Design review of a minibinder against the VCBS repeat-containing protein of Adineta steineri

Target sequence: MLAVADVNSDNLPDIIVANYGSNNVGVLLNGGSGTFLAQTTYTTDTNPYSVAVADVNSDGKLDIVVANYGSNDVGVLLNAGTGTFLAQTIYASGTNPYSTAVADVNSDSKPDIIVANYGSNDVGVLIQC

Starting binder sequence: SLKNLSEANQDKLADAIAEVMAPIASEEDVKEIEKEAEENGIDYEKDKEDENYKKRLYKAAAKFFIKMGKIGPERFRINDIQ

Modelled complex:
């Protein structure tokens, strides 16, 4: 699955893709006029299935959240500021996460991560402290 | 705990649950949630040809179960972590 968002603040939507078989996330920056730059890849844990793009650390830059289906975790790749991303931080999830979203669900102004887990048949809510 | 959320936060959580569940819901998953909705008198717009039908169904169901203090059916049990 993929996401579309402006990750380098140029007002052009970029493409973020989970490369399930290659264990990485691909970022294709929009070059304008219907063109995209060559994919830059960032290592994930096993079998990334889904990505969500949101500002998870409230620094005004869009970050990548990835559901790693094979390794039963969620990865967060923070934006370094120009549409390049830092190495992921891993958070445990239920079994076989395959869909994720970001929302502030307790009004503390800190975004939280919601993840659907196929293997454990539940939804996890990772509350940011 | 999530069960004491304000109504606005319950709506945000229900919306987020629908965002993660609707894209991955099988036809059988949808039928099960429809059954739960009917059994509990949950109101939602039932135009199945609308592309947002699954999201509306899941959001309505999630919001009801959050408000009632229940974790919901097995398919979207809500767990707090850190």
């Amino acid at each position: 699955m993929l996401a579309v968002a402006d990750v380098n603040s140029d007002n052009l939507p970029d493409i973020i893709v989970a490369n399930y078989g290659s264990n990485n996330v691909g970022v294709l920056l929009n070059g304008g006029s219907g063109t995209f730059l060559a994919q830059t890849t960032y290592t994930t844990d096993t079998n990334p299935y889904s990505v969500a793009v949101a500002d998870v650390n409230s620094d005004g830059k869009l970050d990548i959240v990835v559901a790693n289906y094979g390794s039963n975790d969620v990865g967060v790749l923070l934006n370094a500021g120009t549409g390049t991303f830092l190495a992921q931080t891993i958070y445990a999830s239920g079994t076989n996460p395959y869909s994720t979203a970001v929302a502030d669900v307790n009004s503390d102004s800190k975004p939280d991560i919601i993840v659907a887990n196929y293997g454990s048949n539940d939804v996890g809510v990772l509350i940011q402290c | 705990s999530l069960k004491n959320l304000s109504e606005a936060n319950q709506d945000k959580l229900a919306d987020a649950i629908a965002e993660v569940m609707a894209p991955i819901a099988s036809e059988e998953d949808v039928k099960e949630i429809e059954k739960e909705a009917e059994e509990n008198g949950i109101d939602y717009e039932k135009d199945k040809e609308d592309e947002n039908y699954k999201k509306r169904l899941y959001k309505a169901a999630a919001k009801f179960f959050i408000k009632m203090g229940k974790i919901g059916p097995e398919r979207f049990r809500i767990n707090d972590i850190q």

All structures and binding effects described here were predicted by computation, and none was measured.

1. Consider N9E, which left predicted binding about where it was. In the binder's first helix, N9 had rested against target loop residues V105 and N106 and hydrogen-bonded to S107. Glutamate kept that bond and lay against N106 and S107, giving up V105. This polar loop seemed to accept either an amide or a carboxylate. The starting design remained the running best.

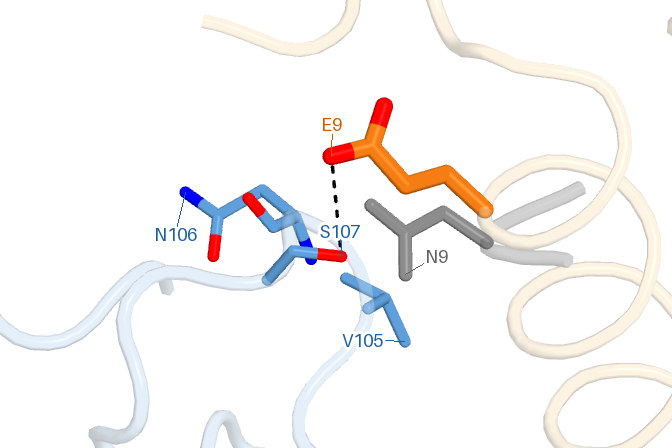
N9E beside target V105, N106 and S107, with the old side chain in gray, the new one in orange and target residues in blue. The close-ups each come from a single predicted structure, whose polar contacts are dashed; some don't hold up in repeat predictions, and the text doesn't count them.

2. With L13I+V20E+R75N, predicted binding suffered badly, and the variant could not be placed reliably on the target. In the binder's helix, L13 had touched target V105, while V20 had nestled among target S99, T100, A101, I114 and A116. Binder R75, on the strand, had only grazed target D122 and V123. Burying a charge in the small, largely nonpolar site around V20 was the likeliest cause, though the mutations were not separated.

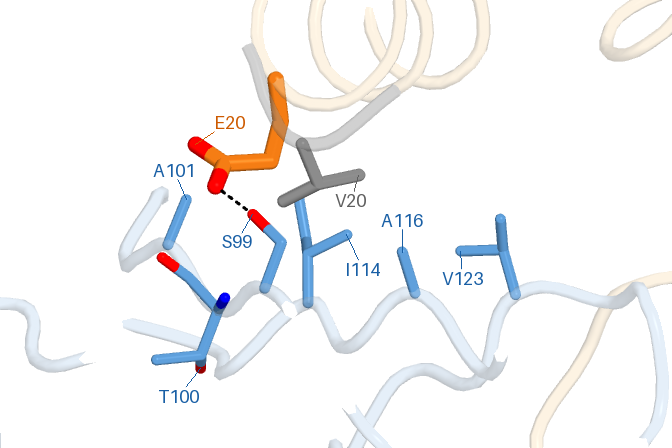
V20E with target S99, T100, A101, I114, A116 and V123.

3. The V20E+I24V variant was expected to bind far less tightly than the running best, and it too had no dependable pose. Binder I24, a helical turn beyond V20, had lain against target Y98 and S99. Shortening it to valine was a modest change, so the repeated loss cast more suspicion on glutamate at position 20, which would have to shed water without gaining a charged partner.

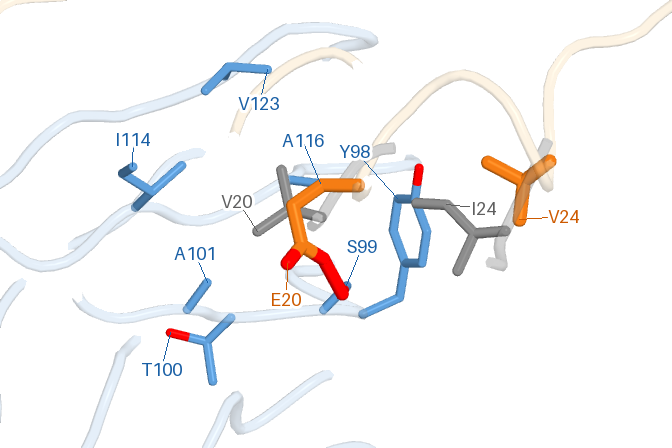
V20E+I24V with target Y98, S99, T100, A101, I114, A116 and V123.

4. For A16Y, predicted binding held steady. In the binder's helix, A16 had touched target I114, and tyrosine reached A103 as well. The pose shifted, adding hydrogen bonds from binder K12 and E74 to the target backbone, while binder N9 lost target V105 and binder I24 lost target S99. There was apparently room for a ring, but the gains and losses seemed to cancel, and the mutation was not kept.

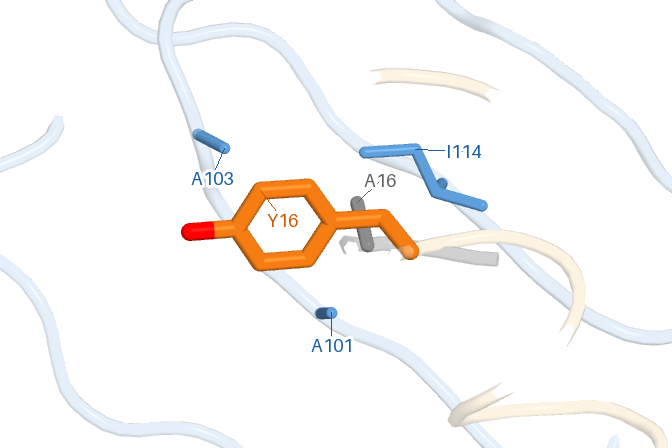
A16Y with target A101, A103 and I114.

5. When the binder carried I24W, it was predicted to bind more strongly. Tryptophan kept the helix's contacts with target Y98 and S99, extended to M1 and Y49, and hydrogen-bonded to S99. Binder E19 also came against target A101. The broad indole, with its hydrogen-bond donor, plausibly suited a patch offering both tyrosine rings and a serine. This variant became the running best.

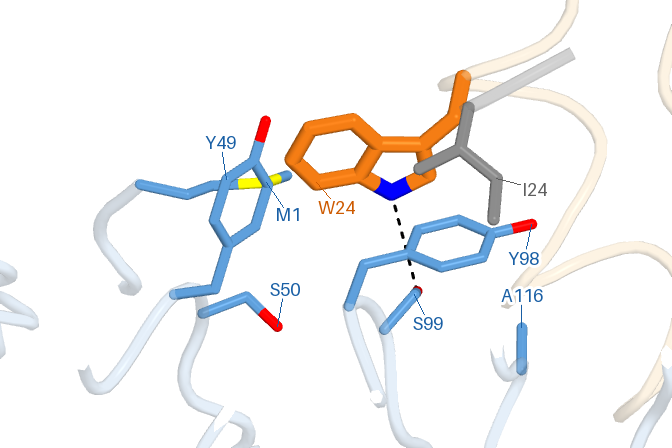
I24W with target M1, Y49, S50, Y98, S99 and A116.

6. The computed verdict on N79T+D80L was an improved binder. On the binder's strand, threonine gave up N79's hydrogen bond and contact with target D122 but preserved the backbone pairing with V123 and V125. Binder D80 had scarcely reached target V125 and I127, whereas leucine settled against both. Replacing an acid with a hydrophobic side chain beside these aliphatic residues offered a reasonable explanation, although neither mutation was tested alone. Both were carried forward.

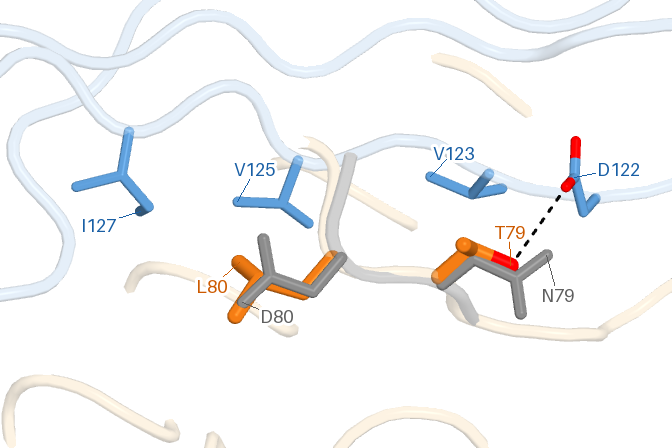
N79T+D80L with target D122, V123, V125 and I127.

7. Next came W24V+P73K+E74Y, which improved predicted binding by a large margin. Valine in the helix retained target Y98 and S99 but surrendered Y49 and the hydrogen bond to S99. In the loop before the binder's strand, P73 had made no lasting contact, and lysine now leaned on target N121. Binder E74 had offered only a backbone hydrogen bond to target N121, while tyrosine lay across N121, D122 and V123 and hydrogen-bonded to Y98. The pose shifted and the strand changed register, with binder R75 pairing with target N121 and V123, R77 with V123 and V125, and T79 with V125 and I127. The added ring contacts and longer pairing probably outweighed the loss of tryptophan, but no single mutation could be credited. This became the running best.

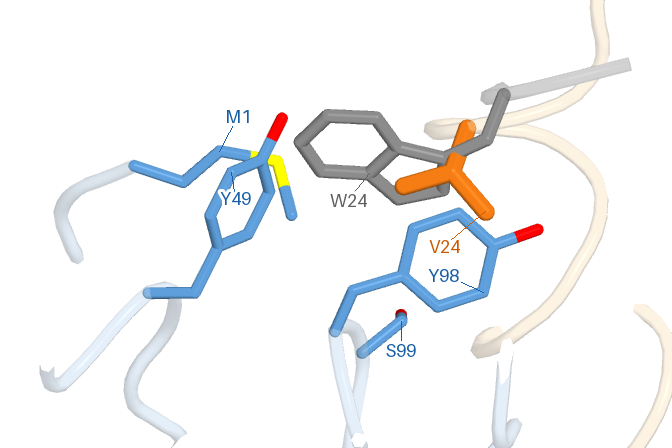
W24V with target M1, Y49, Y98 and S99.

8. With V24L+I81H, predicted binding fell sharply. Leucine in the helix touched target Y98 but no longer S99. Near the end of the binder's strand, histidine kept I81's contacts with target Y91 and L126 and its backbone bonds to I127 and C129. Elsewhere, binder K12 and Y74 lost hydrogen bonds to target S107 and Y98, respectively. A polar imidazole may have suited the hydrophobic site poorly, but the local contacts did little to explain so large a drop. The variant was discarded.

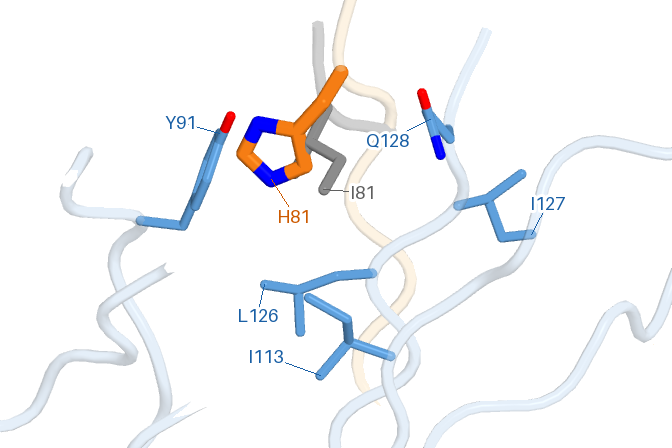
I81H with target Y91, I113, L126, I127 and Q128.

9. The V20N+M21Q+F76M variant was expected to bind much more weakly, and no trustworthy pose emerged. Binder M21 in the helix and F76 on the strand had both rested on target V123. The mutations put amides at two neighboring nonpolar helix positions and removed the strand's phenyl ring. Asparagine is neutral, so the result hinted that position 20 disfavored polarity as well as charge, though the other changes could have contributed.

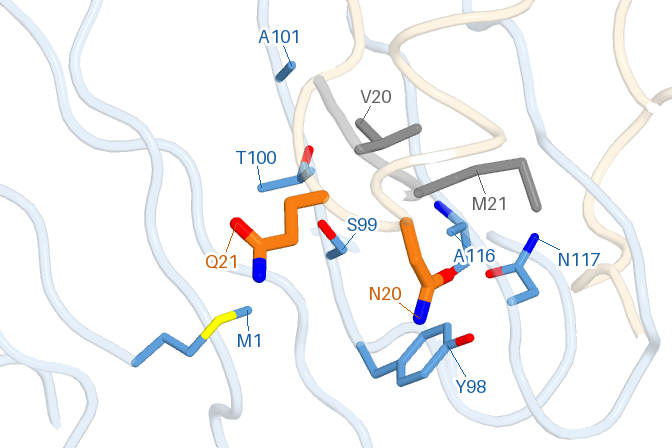
V20N+M21Q, with the variant laid onto the earlier design's pose, beside target M1, Y98, S99, T100, A101, A116 and N117.

10. For N9S+I78W+T79K, predicted binding deteriorated greatly. Serine in the helix kept the hydrogen bond to target S107 but lost V105 and N106. On the binder's strand, I78 had only brushed target V125 and I127, and tryptophan pressed against V123 and V125. Lysine at 79 kept the backbone pairing with target V125 but lost it with I127. The pose shifted, and binder Y74 lost its bond to target Y98. The new bulk may have disturbed the strand's alignment.

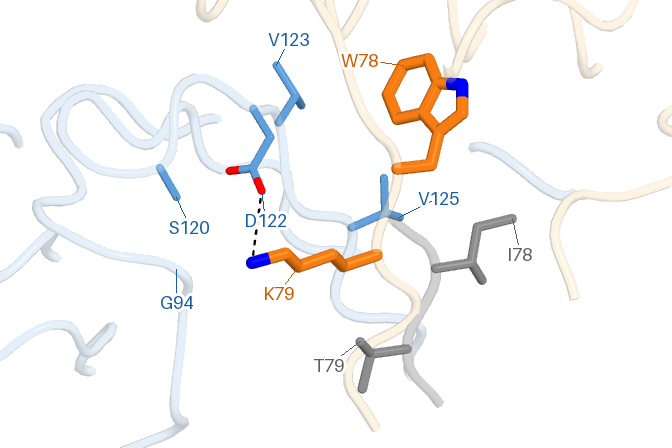
T79K+I78W, with the old binder laid onto the new pose, beside target G94, S120, D122, V123 and V125.

11. Once edited by L13W+Y74N+L80M, the binder was predicted to bind far less strongly. Tryptophan in the helix touched target V105 and V125, as leucine had, and methionine on the strand kept target I127 but lost C129. The clearest change was in the binder's loop, where asparagine held none of Y74's contacts. Binder R75 also lost its backbone pairing with target V123, suggesting that the ring had helped seat the start of the strand.

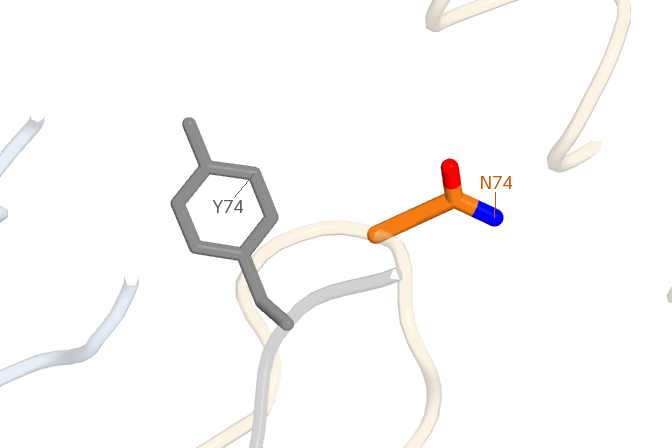
Y74N, with the old binder laid onto the new pose and no target residue near enough to be drawn.

12. The computed verdict on Y74Q+I78L was a severely impaired binder. Leucine on the strand found target V123, but glutamine in the loop made no sustained contact. Binder K73 left target N121, and binder R75 lost its pairing with both N121 and V123. A second amide at 74 had thus coincided with loosening of the same region, which strengthened the case for a ring, although I78L could have shared the blame.

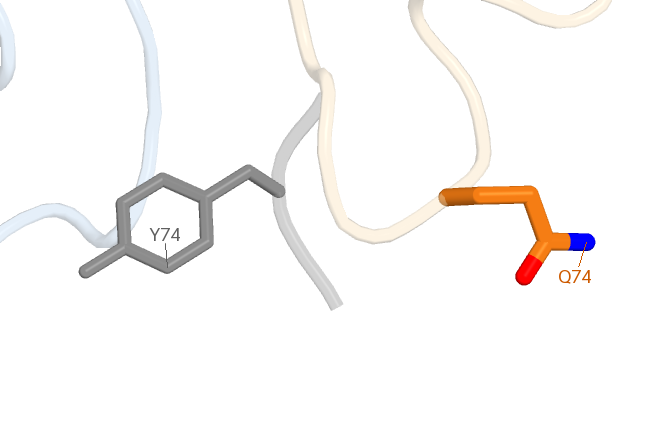
Y74Q, with the old binder laid onto the new pose and no target residue within drawing range.

13. Consider N9T+F76L+R77N, which worsened predicted binding. Threonine in the helix lost the hydrogen bond to target S107 and only skimmed V105 and N106. On the strand, leucine still touched target V123. Asparagine at binder position 77 preserved the backbone pairing but replaced the salt bridge to target D122 with a neutral hydrogen bond. Either weakened polar interaction could have accounted for the decline, and the variant was not kept.

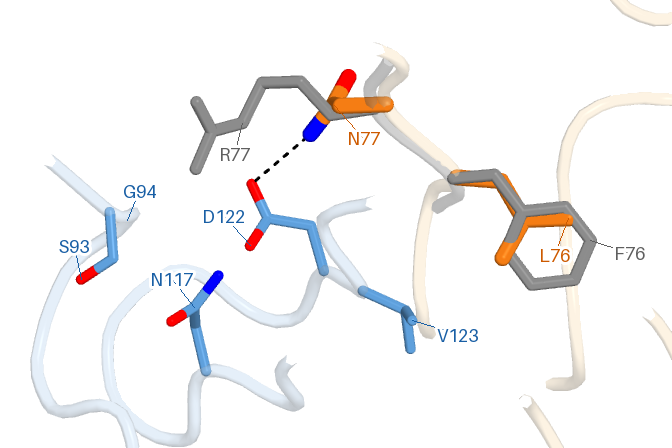
R77N+F76L with target S93, G94, N117, D122 and V123.

14. With F76L+L80W, predicted binding was essentially unaffected. Both strand positions kept their partners, leucine meeting target V123 and tryptophan meeting target I127 and C129. These sites seemed to accept hydrophobic side chains of different shapes, with no evident reward for extra bulk at 80. The result also made N9T or R77N a likelier source of the previous decline than F76L. The running best was unchanged.

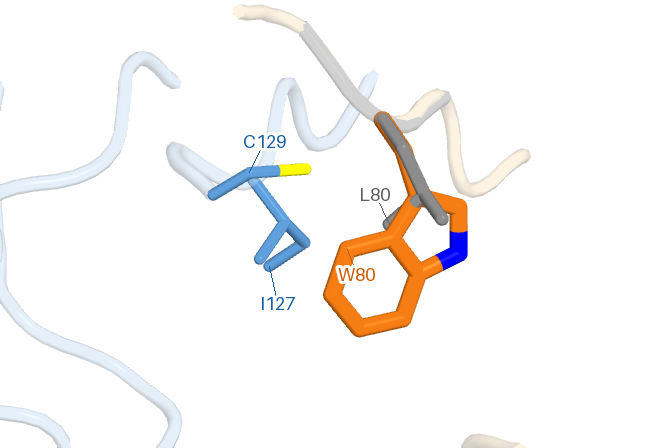
L80W with target I127 and C129.

15. The L13A+F76P variant was expected to bind far less tightly than the running best. Alanine in the helix lost target V125 and hardly reached V105, while proline on the strand lost target V123. Binder Y74 also lost its bond to target Y98 and its contact with N121. Both mutations removed hydrophobic cover, and proline's constrained backbone may have distorted the strand. Their shares of the loss could not be separated.

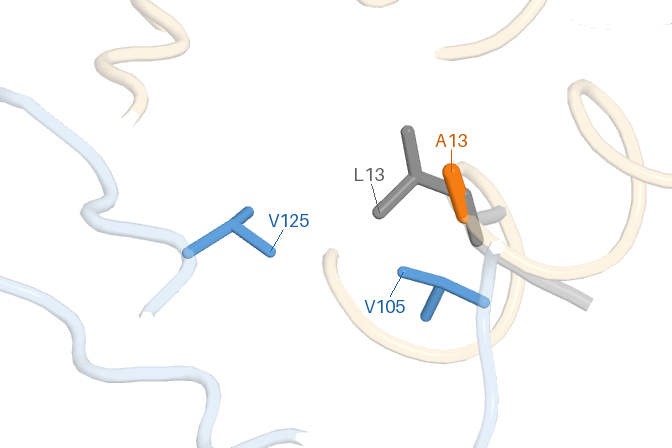
L13A with target V105 and V125.

16. For N9E+V20A, predicted binding held about level. Glutamate again kept the hydrogen bond to target S107. Further along the helix, alanine retained the backbone bond to target S99 and the contact with T100, but no longer reached A101, I114 or A116. Since this loss was tolerated, the earlier results at position 20 more likely reflected an unwelcome polar group than a need for valine's bulk. Neither mutation was carried forward.

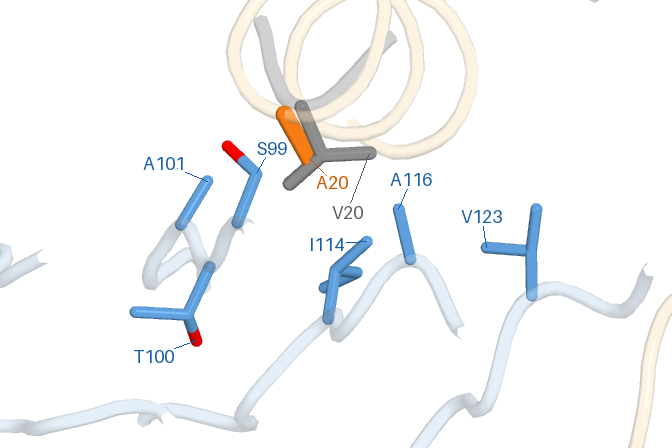
V20A with target S99, T100, A101, I114, A116 and V123.

17. When given L5A+Y74F, the binder was predicted to bind about as strongly as before. Binder L5, in the N-terminal loop, had made only glancing contact with target V105, and alanine made no steady contact. Phenylalanine at 74 could not hydrogen-bond to target Y98, but it lay against that residue and kept N121, D122 and V123. Set beside the asparagine and glutamine variants, this suggested that the ring mattered more than the hydroxyl. The running best stood.

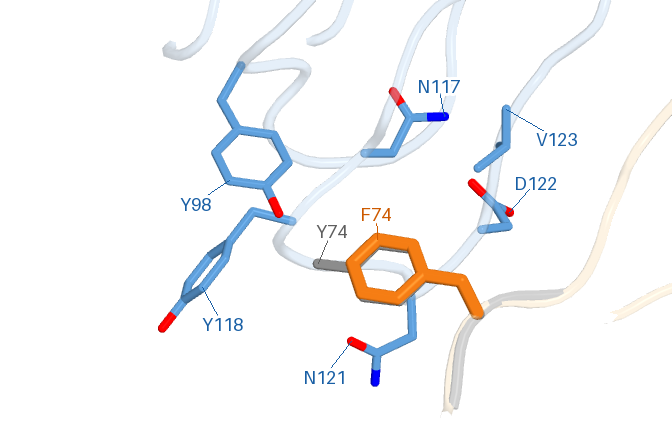
Y74F with target Y98, N117, Y118, N121, D122 and V123.

The best design overall was variant 7, which differed from the start by I24V+P73K+E74Y+N79T+D80L and was predicted to bind far better, with a confidently modelled interface.

Final binder sequence: SLKNLSEANQDKLADAIAEVMAPVASEEDVKEIEKEAEENGIDYEKDKEDENYKKRLYKAAAKFFIKMGKIGKYRFRITLIQ

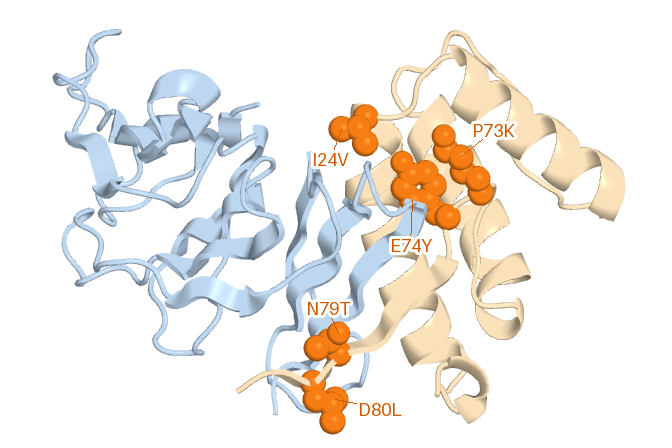
The whole final complex, with the target in pale blue, the binder in pale orange and side chains that differ from the start as orange spheres.

The predictions favored a binder that paired a strand with the target's N121 to C129 stretch and laid a helix across the adjoining surface. Binder positions 75, 77, 79 and 81 supplied the backbone pairing, with R77 adding a salt bridge to target D122. An aromatic ring at 74, either tyrosine or phenylalanine, appeared to anchor the strand beside target Y98 and V123. Hydrophobic side chains suited 76 and 80, and the best design retained isoleucine at 81 against target Y91 and L126.

In the helix, the predictions favored valine or alanine at 20, with L13 and M21 covering the target's valines and asparagine or glutamate at 9 bonding to target S107. Position 24 seemed to depend on the pose, since tryptophan helped in the earlier arrangement and valine served in the final one.

The changes to avoid were charged or polar side chains at 20, amides at 74 and proline at 76. Replacements of L13, I78 and I81 also appeared only in variants with large predicted losses. All of these warnings came from combined mutations, and those for positions 20 and 74 had the most support.